# Designing an antibody against a Streptomyces DUF6907 protein

The target is a DUF6907 domain-containing protein from Streptomyces albidoflavus, possibly just one domain of it. The binding site spans strands, loops and a short helical stretch, mixing acidic side chains with exposed aromatic rings.

Target sequence: MSERIVRIRTVDHGTIETPCPGWCTEDHENDPFPTYRVDIDHKGPDTSIPVPTSSGPRTLLTTTLTRRPFTELATGTGTFVNVEIDGDWYPMGPAGLDAMAAGLVEAAVALRRTARHLAALQARERRR

Starting antibody Fv: VH: QVQLQQSAAELARPGASVKMSCKASGYTFTFYYMHWIKQRPGQGLEWIGYIRPASGVTEYNQKFRDKTTLTADKSSSTAYMQLSSLTSEDSAVYYCARQKYSYRSSFYWGQGTLVTVSA VL: QAVVTQESALTTSPGETVTLTCRSSTGAVKNGKGVNWVQEKPDHLFTGLIGGRFRLRPGVPARFSGSLIGDKAALTITGAQTEDEAIYFCALGYKVHWVFGGGTKLTVL

Computed backbone of the complex, before any changes:
Amino acid sequence: MSERIVRIRTVDHGTIETPCPGWCTEDHENDPFPTYRVDIDHKGPDTSIPVPTSSGPRTLLTTTLTRRPFTELATGTGTFVNVEIDGDWYPMGPAGLDAMAAGLVEAAVALRRTARHLAALQARERRR
Amino acid sequence: QVQLQQSAAELARPGASVKMSCKASGYTFTFYYMHWIKQRPGQGLEWIGYIRPASGVTEYNQKFRDKTTLTADKSSSTAYMQLSSLTSEDSAVYYCARQKYSYRSSFYWGQGTLVTVSA
Amino acid sequence: QAVVTQESALTTSPGETVTLTCRSSTGAVKNGKGVNWVQEKPDHLFTGLIGGRFRLRPGVPARFSGSLIGDKAALTITGAQTEDEAIYFCALGYKVHWVFGGGTKLTVL
Repeated sequence: MSERIVRIRTVDHGTIETPCPGWCTEDHENDPFPTYRVDIDHKGPDTSIPVPTSSGPRTLLTTTLTRRPFTELATGTGTFVNVEIDGDWYPMGPAGLDAMAAGLVEAAVALRRTARHLAALQARERRR
Repeated sequence: QVQLQQSAAELARPGASVKMSCKASGYTFTFYYMHWIKQRPGQGLEWIGYIRPASGVTEYNQKFRDKTTLTADKSSSTAYMQLSSLTSEDSAVYYCARQKYSYRSSFYWGQGTLVTVSA
Repeated sequence: QAVVTQESALTTSPGETVTLTCRSSTGAVKNGKGVNWVQEKPDHLFTGLIGGRFRLRPGVPARFSGSLIGDKAALTITGAQTEDEAIYFCALGYKVHWVFGGGTKLTVL
């Protein structure tokens, strides 16, 4: 168990002590912006998945381990992954992440097919 | 796709009240603050306040506490702002904007609702 | 009552690096959690650029970045482009309240 106890300032319950998971990178004790107790979250490091474009690399999605120990929301108080796509956050468990990964694999296959088809069309244009 | 669709422009007389809406779609309404922001012509932005749709808890800029009432309807994913006792100073464009609870997200803005108060 | 101060106007040229600043009347801006940057283009088109901890919103060009410079928050555009001509607002958080700066009009000539 690599959890440590941290002190977190809240706007509605004063300063509270709560376990902080070892994967959490938040500096809870030096945060100048207190929040509601129900909004306390523990966050791991961001993992961003880039894609290259003609205008440079763009972030396709970002994943972050997340736990909200006092939340009243339907996500519950356990650990999950927040996936950010285009500014939105989607809480997901392992099955959801596996399904997303399968979709990305299928997208990669489709892009490779499109690339081969385009190469054939371009070659044909050069022979005309 | 995330959308914040705000209600149509309002034309009102001094002393009246107006209630505008902000319909959210494409995301989980209760996971985000809904902020309201005022922009008068030729002036900057003023933060009015927010509502937490999950609980109905509100926070107001003190300047607007006696002027505004923020509500939310979870079943329709719609936030509302009511302006009371209208004066010419209330003529502005009013925006709703969502934000994740933990200060980590940027604001996502609605298209605005124009309120015009004239005698 | 807190006041958030920005340059009223700045002029730059395509390809140049420009930095906009955001100052709090109550003291130094200590970290990026309470800092947001917003772009306004004509017809009241507001686009969030940078959220807390200077996270760039997906889809926003990588030439935009947020930072702390001295006691202020900063928005830097590295290699400004003509389409970056806009009004840029910062918003600073004070506990659960927010205060917007007056906005910086950026002209790209």

H: and L: mark the antibody's heavy and light chains, each numbered sequentially, and unprefixed residues belong to the target. Every structure and binding effect here comes from computation, not experiment. Each round edits the current lead, initially the starting antibody, and is compared with it.

## Loop contacts around Asp41 and Pro32

Round 1. H:Ser102, in CDR-H3, only grazes Asp41 and Lys43. What does H:Ser102→Tyr do?

Prediction: Binding is essentially unchanged, and the lead stays. The tyrosine hydrogen-bonds to Thr71 and the Val38 backbone and lies against Asp39, Asp41 and Arg68. Other contacts come and go, with H:Tyr101 leaving Asp39, so gains and losses may cancel.

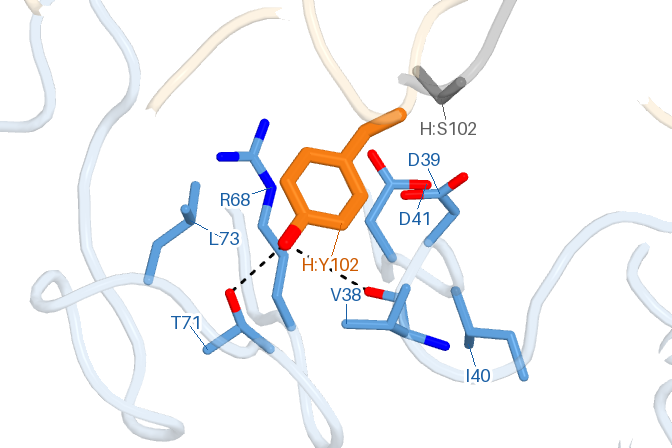
H:Ser102→Tyr near Val38, Asp39, Asp41, Arg68 and Thr71, with the old side chain gray, the new one orange and target residues blue. Throughout, dashed lines are the polar contacts of just the one model drawn; only those that persist from model to model count as bonds in the text.

Round 2. L:Asn31, in CDR-L1, rests against Pro32. How does L:Asn31→Tyr compare?

Prediction: The variant binds about as well, and the edit is not kept. Tyrosine meets the same proline and finds no new partner for its ring.

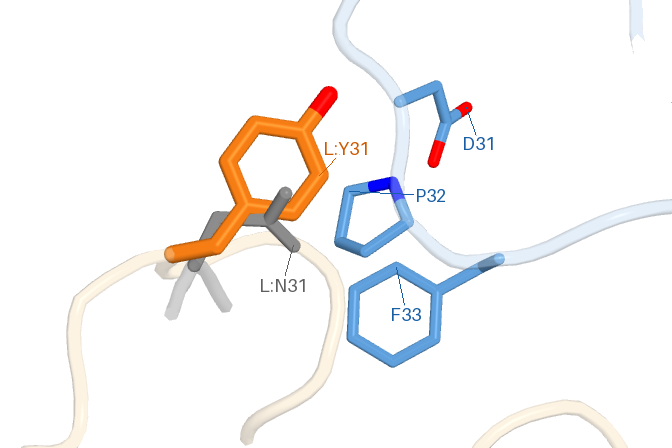
L:Asn31→Tyr beside Asp31, Pro32 and Phe33.

## The Asp88 contact

Round 3. H:Arg98, at the base of CDR-H3, forms a salt bridge with Asp88. What follows from H:Arg98→Ala?

Prediction: Binding is reduced, so arginine stays. The variant has no reliable modelled pose, but alanine plainly lacks the reach and charge to pair with Asp88.

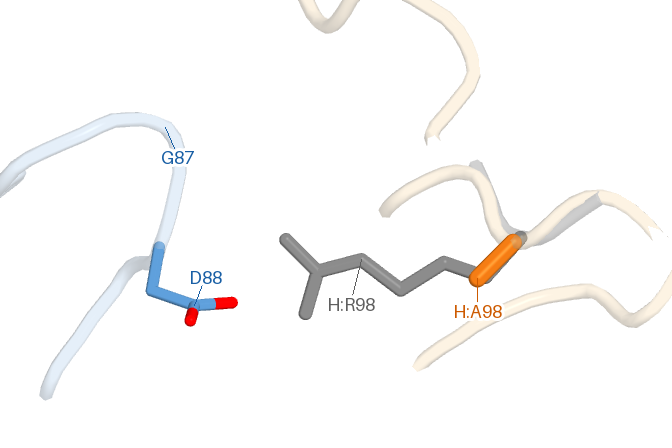
H:Arg98→Ala, overlaid on the lead's pose, near Gly87 and Asp88.

Round 4. Starting from the same salt bridge, what about H:Arg98→Gly?

Prediction: This variant also binds more weakly and is dropped. Its placement is again uncertain, and the lost charge pair is the likely common cause.

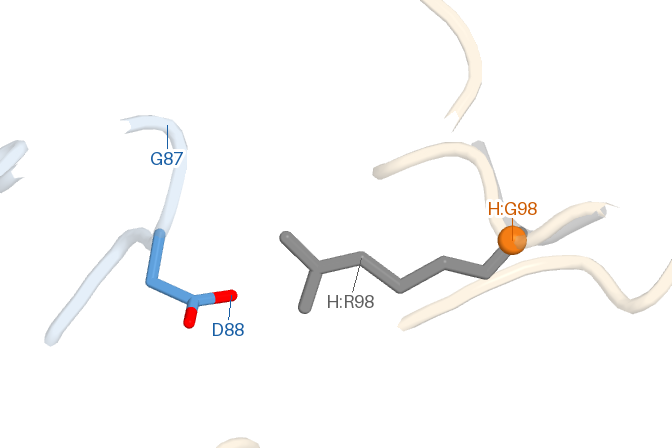
H:Arg98→Gly, overlaid on the lead's pose, near Gly87 and Asp88.

## The Tyr36 and Asp39 patch

Round 5. H:Val57, in CDR-H2, just brushes Tyr36. What is the effect of H:Val57→Pro?

Prediction: Binding improves, and this becomes the current lead. Proline settles against Tyr36, while H:Arg52 presses closer to Asp39 and H:Lys100 gains a salt bridge with Glu84. H:Glu59 loses its hydrogen bond to Tyr36. Proline often stacks well on aromatic rings and may also steady the loop.

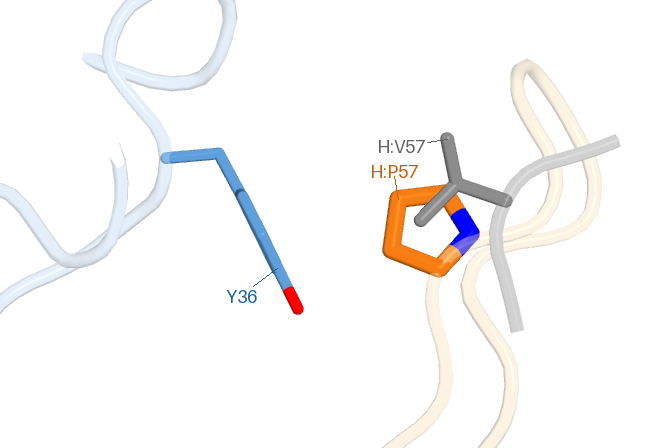
H:Val57→Pro next to Tyr36.

Round 6. H:Tyr33, in CDR-H1, touches Tyr36 and hydrogen-bonds to Asp39. How does H:Tyr33→Arg fare?

Prediction: Binding is sharply reduced, and tyrosine stays. No dependable pose emerges. Arginine might seem to suit an aspartate, but H:Arg52 already pairs with Asp39, so the edit may crowd positive charges while sacrificing a well-placed ring.

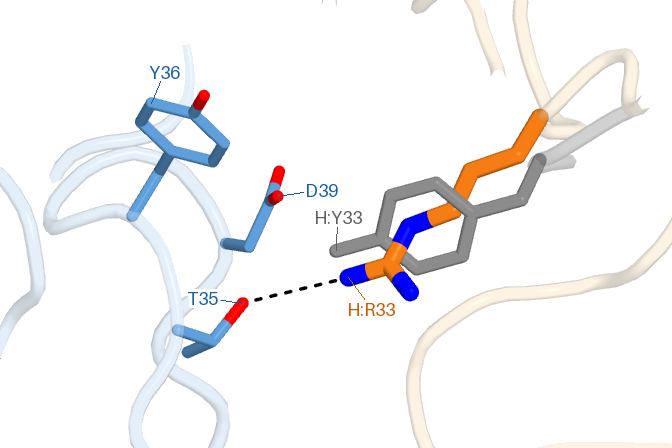
H:Tyr33→Arg near Thr35, Tyr36 and Asp39.

## Heavy- and light-chain contacts across the site

Round 7. In the current lead, H:Arg98 binds both Asp88 and the Gly87 backbone. What happens with H:Arg98→Trp?

Prediction: The variant binds far more weakly and is discarded, with no trustworthy pose. Since small and bulky neutral replacements all lose ground, arginine's charge and hydrogen bonding probably matter more than filling space.

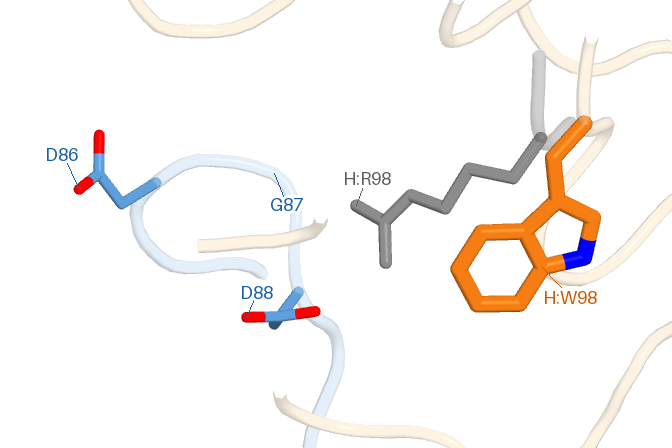
H:Arg98→Trp beside Asp86, Gly87 and Asp88.

Round 8. H:Lys100, in CDR-H3, pairs with Glu84 and touches Trp89. L:Gly34, in CDR-L1, skims Phe33, and L:Arg55, in CDR-L2, pairs with Asp46. What do H:Lys100→Ile, L:Gly34→Pro and L:Arg55→Gln do together?

Prediction: Binding is reduced, and none is kept. Isoleucine still touches Trp89, proline makes no stable contact and glutamine only grazes Thr62. The antibody shifts, and H:Arg104 and L:Arg53 take over pairing with Asp46, while contacts with Tyr36 and Glu26 are lost. No single edit can be blamed.

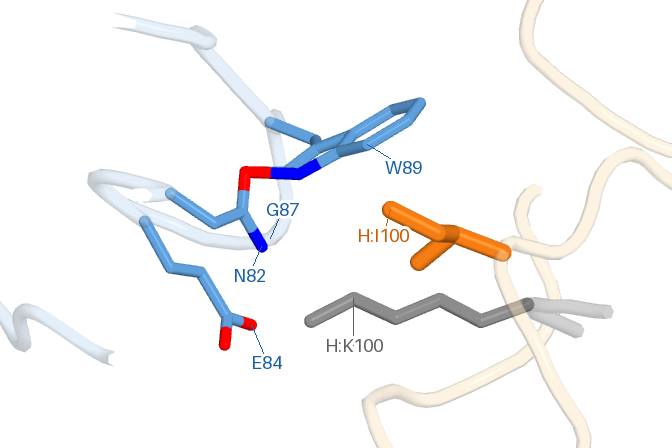
H:Lys100→Ile among Asn82, Glu84, Gly87 and Trp89.

Round 9. L:Gly34 makes only glancing contact with Phe33. What does L:Gly34→Glu do alone?

Prediction: Binding drops steeply, so glycine stays. The antibody cannot be placed with confidence, and the old contact explains little. The loop may need glycine's small size or flexibility, and nearby target acids could repel glutamate.

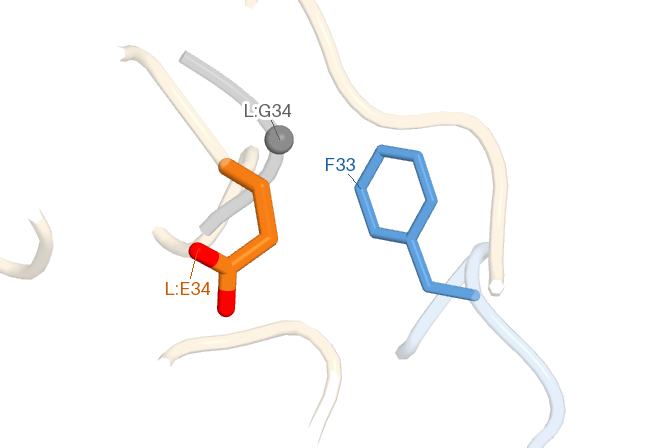
L:Gly34→Glu, overlaid on the lead's pose, near Phe33.

Round 10. H:Arg52, in CDR-H2, touches Tyr36 and pairs with Asp39. H:Arg98 holds Gly87 and Asp88, and L:Tyr94, in CDR-L3, brushes Phe33. How do H:Arg52→Asp, H:Arg98→Trp and L:Tyr94→Leu fare together?

Prediction: The variant binds much more weakly, has no reliable pose and is set aside. H:Arg98→Trp already causes a large loss alone. An aspartate facing Asp39 is plausibly unfavorable too, but neither that edit nor the leucine is isolated.

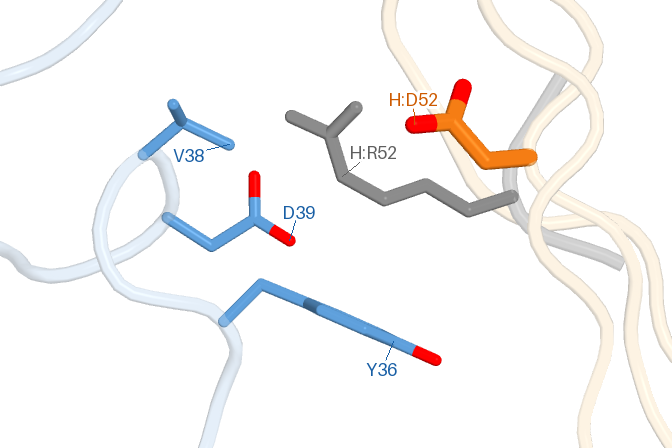
H:Arg52→Asp, overlaid on the lead's pose, near Tyr36, Val38 and Asp39.

Round 11. H:Tyr32, in CDR-H1, lies against Asp88 and Trp89, hydrogen-bonding to the former and to the latter's backbone. H:Pro57 meets Tyr36, and L:Arg55 pairs with Asp46. What comes of H:Tyr32→Met, H:Pro57→Tyr and L:Arg55→His?

Prediction: Binding is greatly reduced, and the lead stands. The pose is uncertain and the cause cannot be assigned, though methionine lacks tyrosine's hydroxyl, tyrosine is bulkier than proline, and histidine is short and mostly neutral.

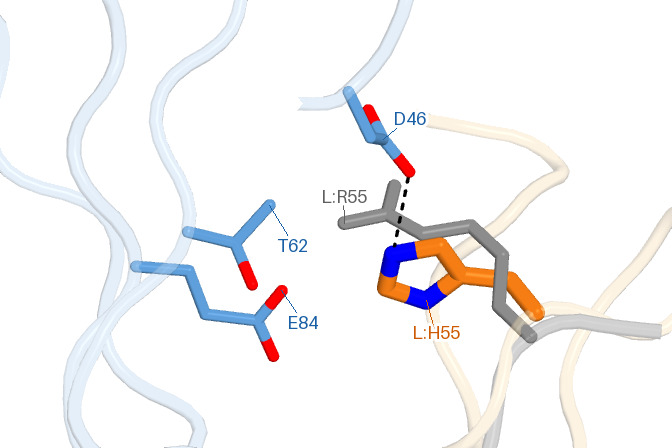
L:Arg55→His near Asp46, Thr62 and Glu84.

## CDR-H3 and the neighboring light-chain loops

Round 12. H:Lys100 forms a salt bridge with Glu84 and leans on Trp89. What does H:Lys100→Tyr do?

Prediction: The variant binds much more tightly and becomes the current lead. Tyrosine hydrogen-bonds to Asn82 and nestles against it and Trp89. The H:Tyr101 backbone now bonds to Arg68, H:Arg104 pairs with Asp46 and H:Ser105 reaches Trp89, though H:Tyr32 loses its bond to Asp88. A ring with a polar tip apparently suits this spot better than a charge and may help seat the whole loop.

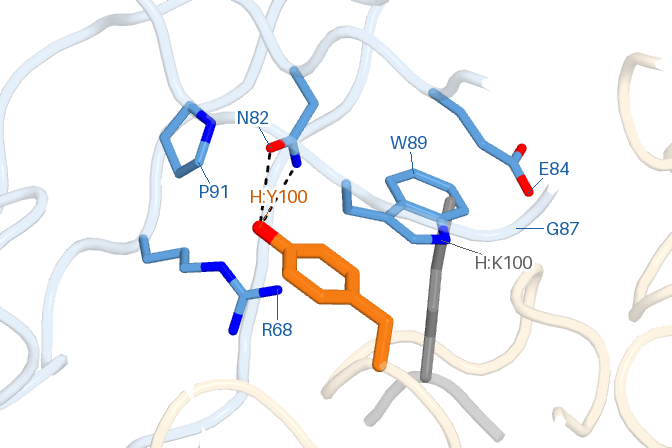
H:Lys100→Tyr among Arg68, Asn82, Glu84 and Trp89.

Round 13. H:Tyr103, in CDR-H3, hydrogen-bonds to Glu26 and touches Lys43. L:Arg53, in CDR-L2, grazes Glu26, and L:Lys95, in CDR-L3, rests on Pro34. What is the combined effect of H:Tyr103→Ser, L:Arg53→Thr and L:Lys95→Gly?

Prediction: Binding is improved, and all three enter the current lead. Serine hydrogen-bonds to Lys43, threonine has no lasting contact, and glycine only skims Phe33 and Pro34. H:Arg104 gains a hydrogen bond to Thr25, and H:Ser102 meets Trp89. Smaller side chains may let the loops settle, but the credit cannot be divided.

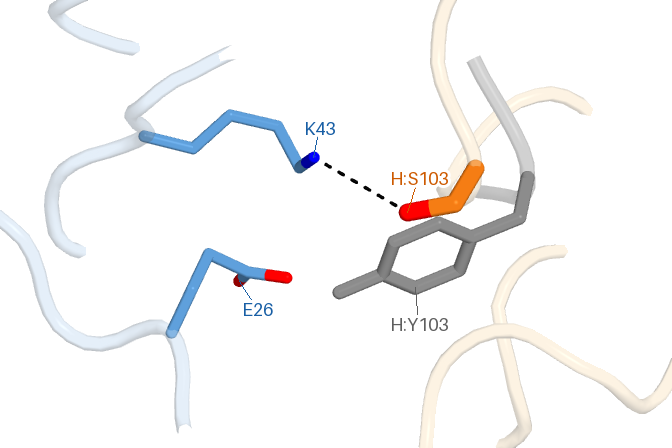
H:Tyr103→Ser beside Glu26 and Lys43.

Round 14. L:Arg55 now pairs with Asp46 and Glu84, hydrogen-bonds to Thr64 and lies against Thr62 and Trp89. How does L:Arg55→Ser compare?

Prediction: Binding is far weaker, so arginine stays. Serine makes no steady contact, and H:Pro57 slips off Tyr36. A long, positive side chain seems necessary to span the two acids, consistent with the losses in the combinations carrying glutamine or histidine here.

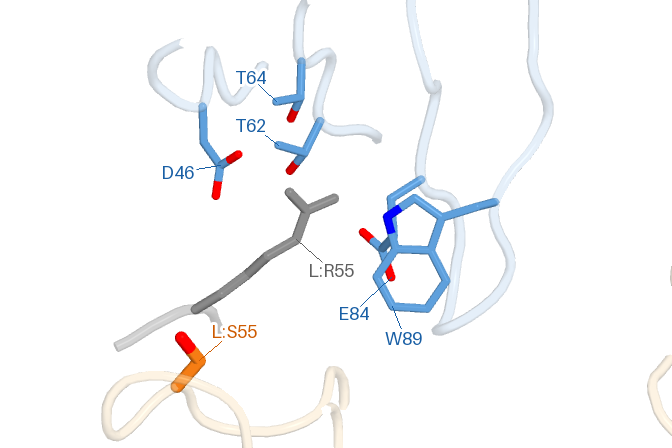
L:Arg55→Ser among Asp46, Thr62, Thr64, Glu84 and Trp89.

Round 15. H:Tyr101, in CDR-H3, touches Leu73 and bonds to Arg68 through its backbone. What does H:Tyr101→Trp do?

Prediction: The variant binds more weakly and is not kept. Tryptophan preserves both contacts and adds packing against Arg68, but H:Arg52 loses its salt bridge with Glu72 and its close fit to Val38 and Asp39. The larger ring may disturb that neighboring network.

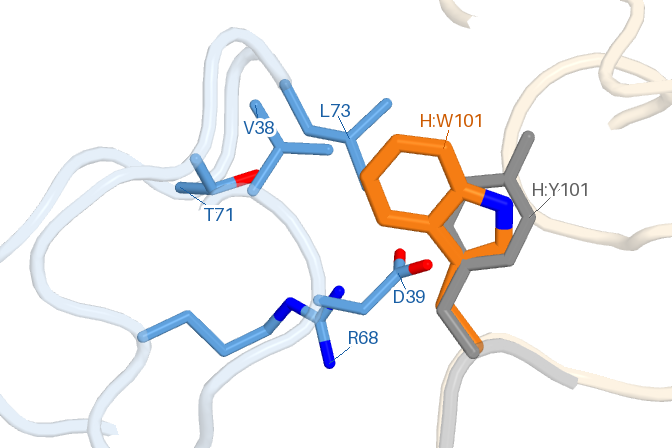
H:Tyr101→Trp near Val38, Asp39, Arg68, Thr71 and Leu73.

## The whole interface

The best design is the lead from round 13, carrying H:Val57→Pro, H:Lys100→Tyr, H:Tyr103→Ser, L:Arg53→Thr and L:Lys95→Gly. It is predicted to bind far more tightly than the starting antibody, with a confidently modelled interface.

Final sequences: VH: QVQLQQSAAELARPGASVKMSCKASGYTFTFYYMHWIKQRPGQGLEWIGYIRPASGPTEYNQKFRDKTTLTADKSSSTAYMQLSSLTSEDSAVYYCARQYYSSRSSFYWGQGTLVTVSA VL: QAVVTQESALTTSPGETVTLTCRSSTGAVKNGKGVNWVQEKPDHLFTGLIGGTFRLRPGVPARFSGSLIGDKAALTITGAQTEDEAIYFCALGYGVHWVFGGGTKLTVL

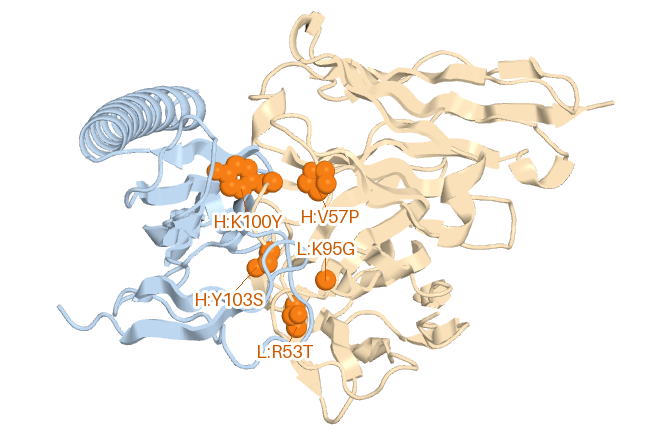
The final complex, with the target pale blue, the antibody pale orange and side chains that differ from the start as orange spheres.

The predictions favor arginines placed against particular acids, with H:Arg98 at Asp88 and L:Arg55 between Asp46 and Glu84. H:Arg52, at Asp39 and Glu72, and H:Arg104, at Glu26 and Asp46, follow the pattern, though neither is edited alone.

Around the target's aromatic residues, they favor rings: H:Tyr100 at Asn82 and Trp89, H:Pro57 against Tyr36, and H:Tyr33 bonding to Asp39. Small residues suit H:103, L:53 and L:95, at least as a set, and L:Gly34 is best left alone.

The predictions argue against removing the arginine at H:98 or L:55, putting glutamate at L:34, or enlarging H:Tyr101 to tryptophan. Extra charge or bulk is not enough by itself: arginine at H:33 greatly weakens predicted binding, and tyrosine at H:102 or L:31 brings no gain.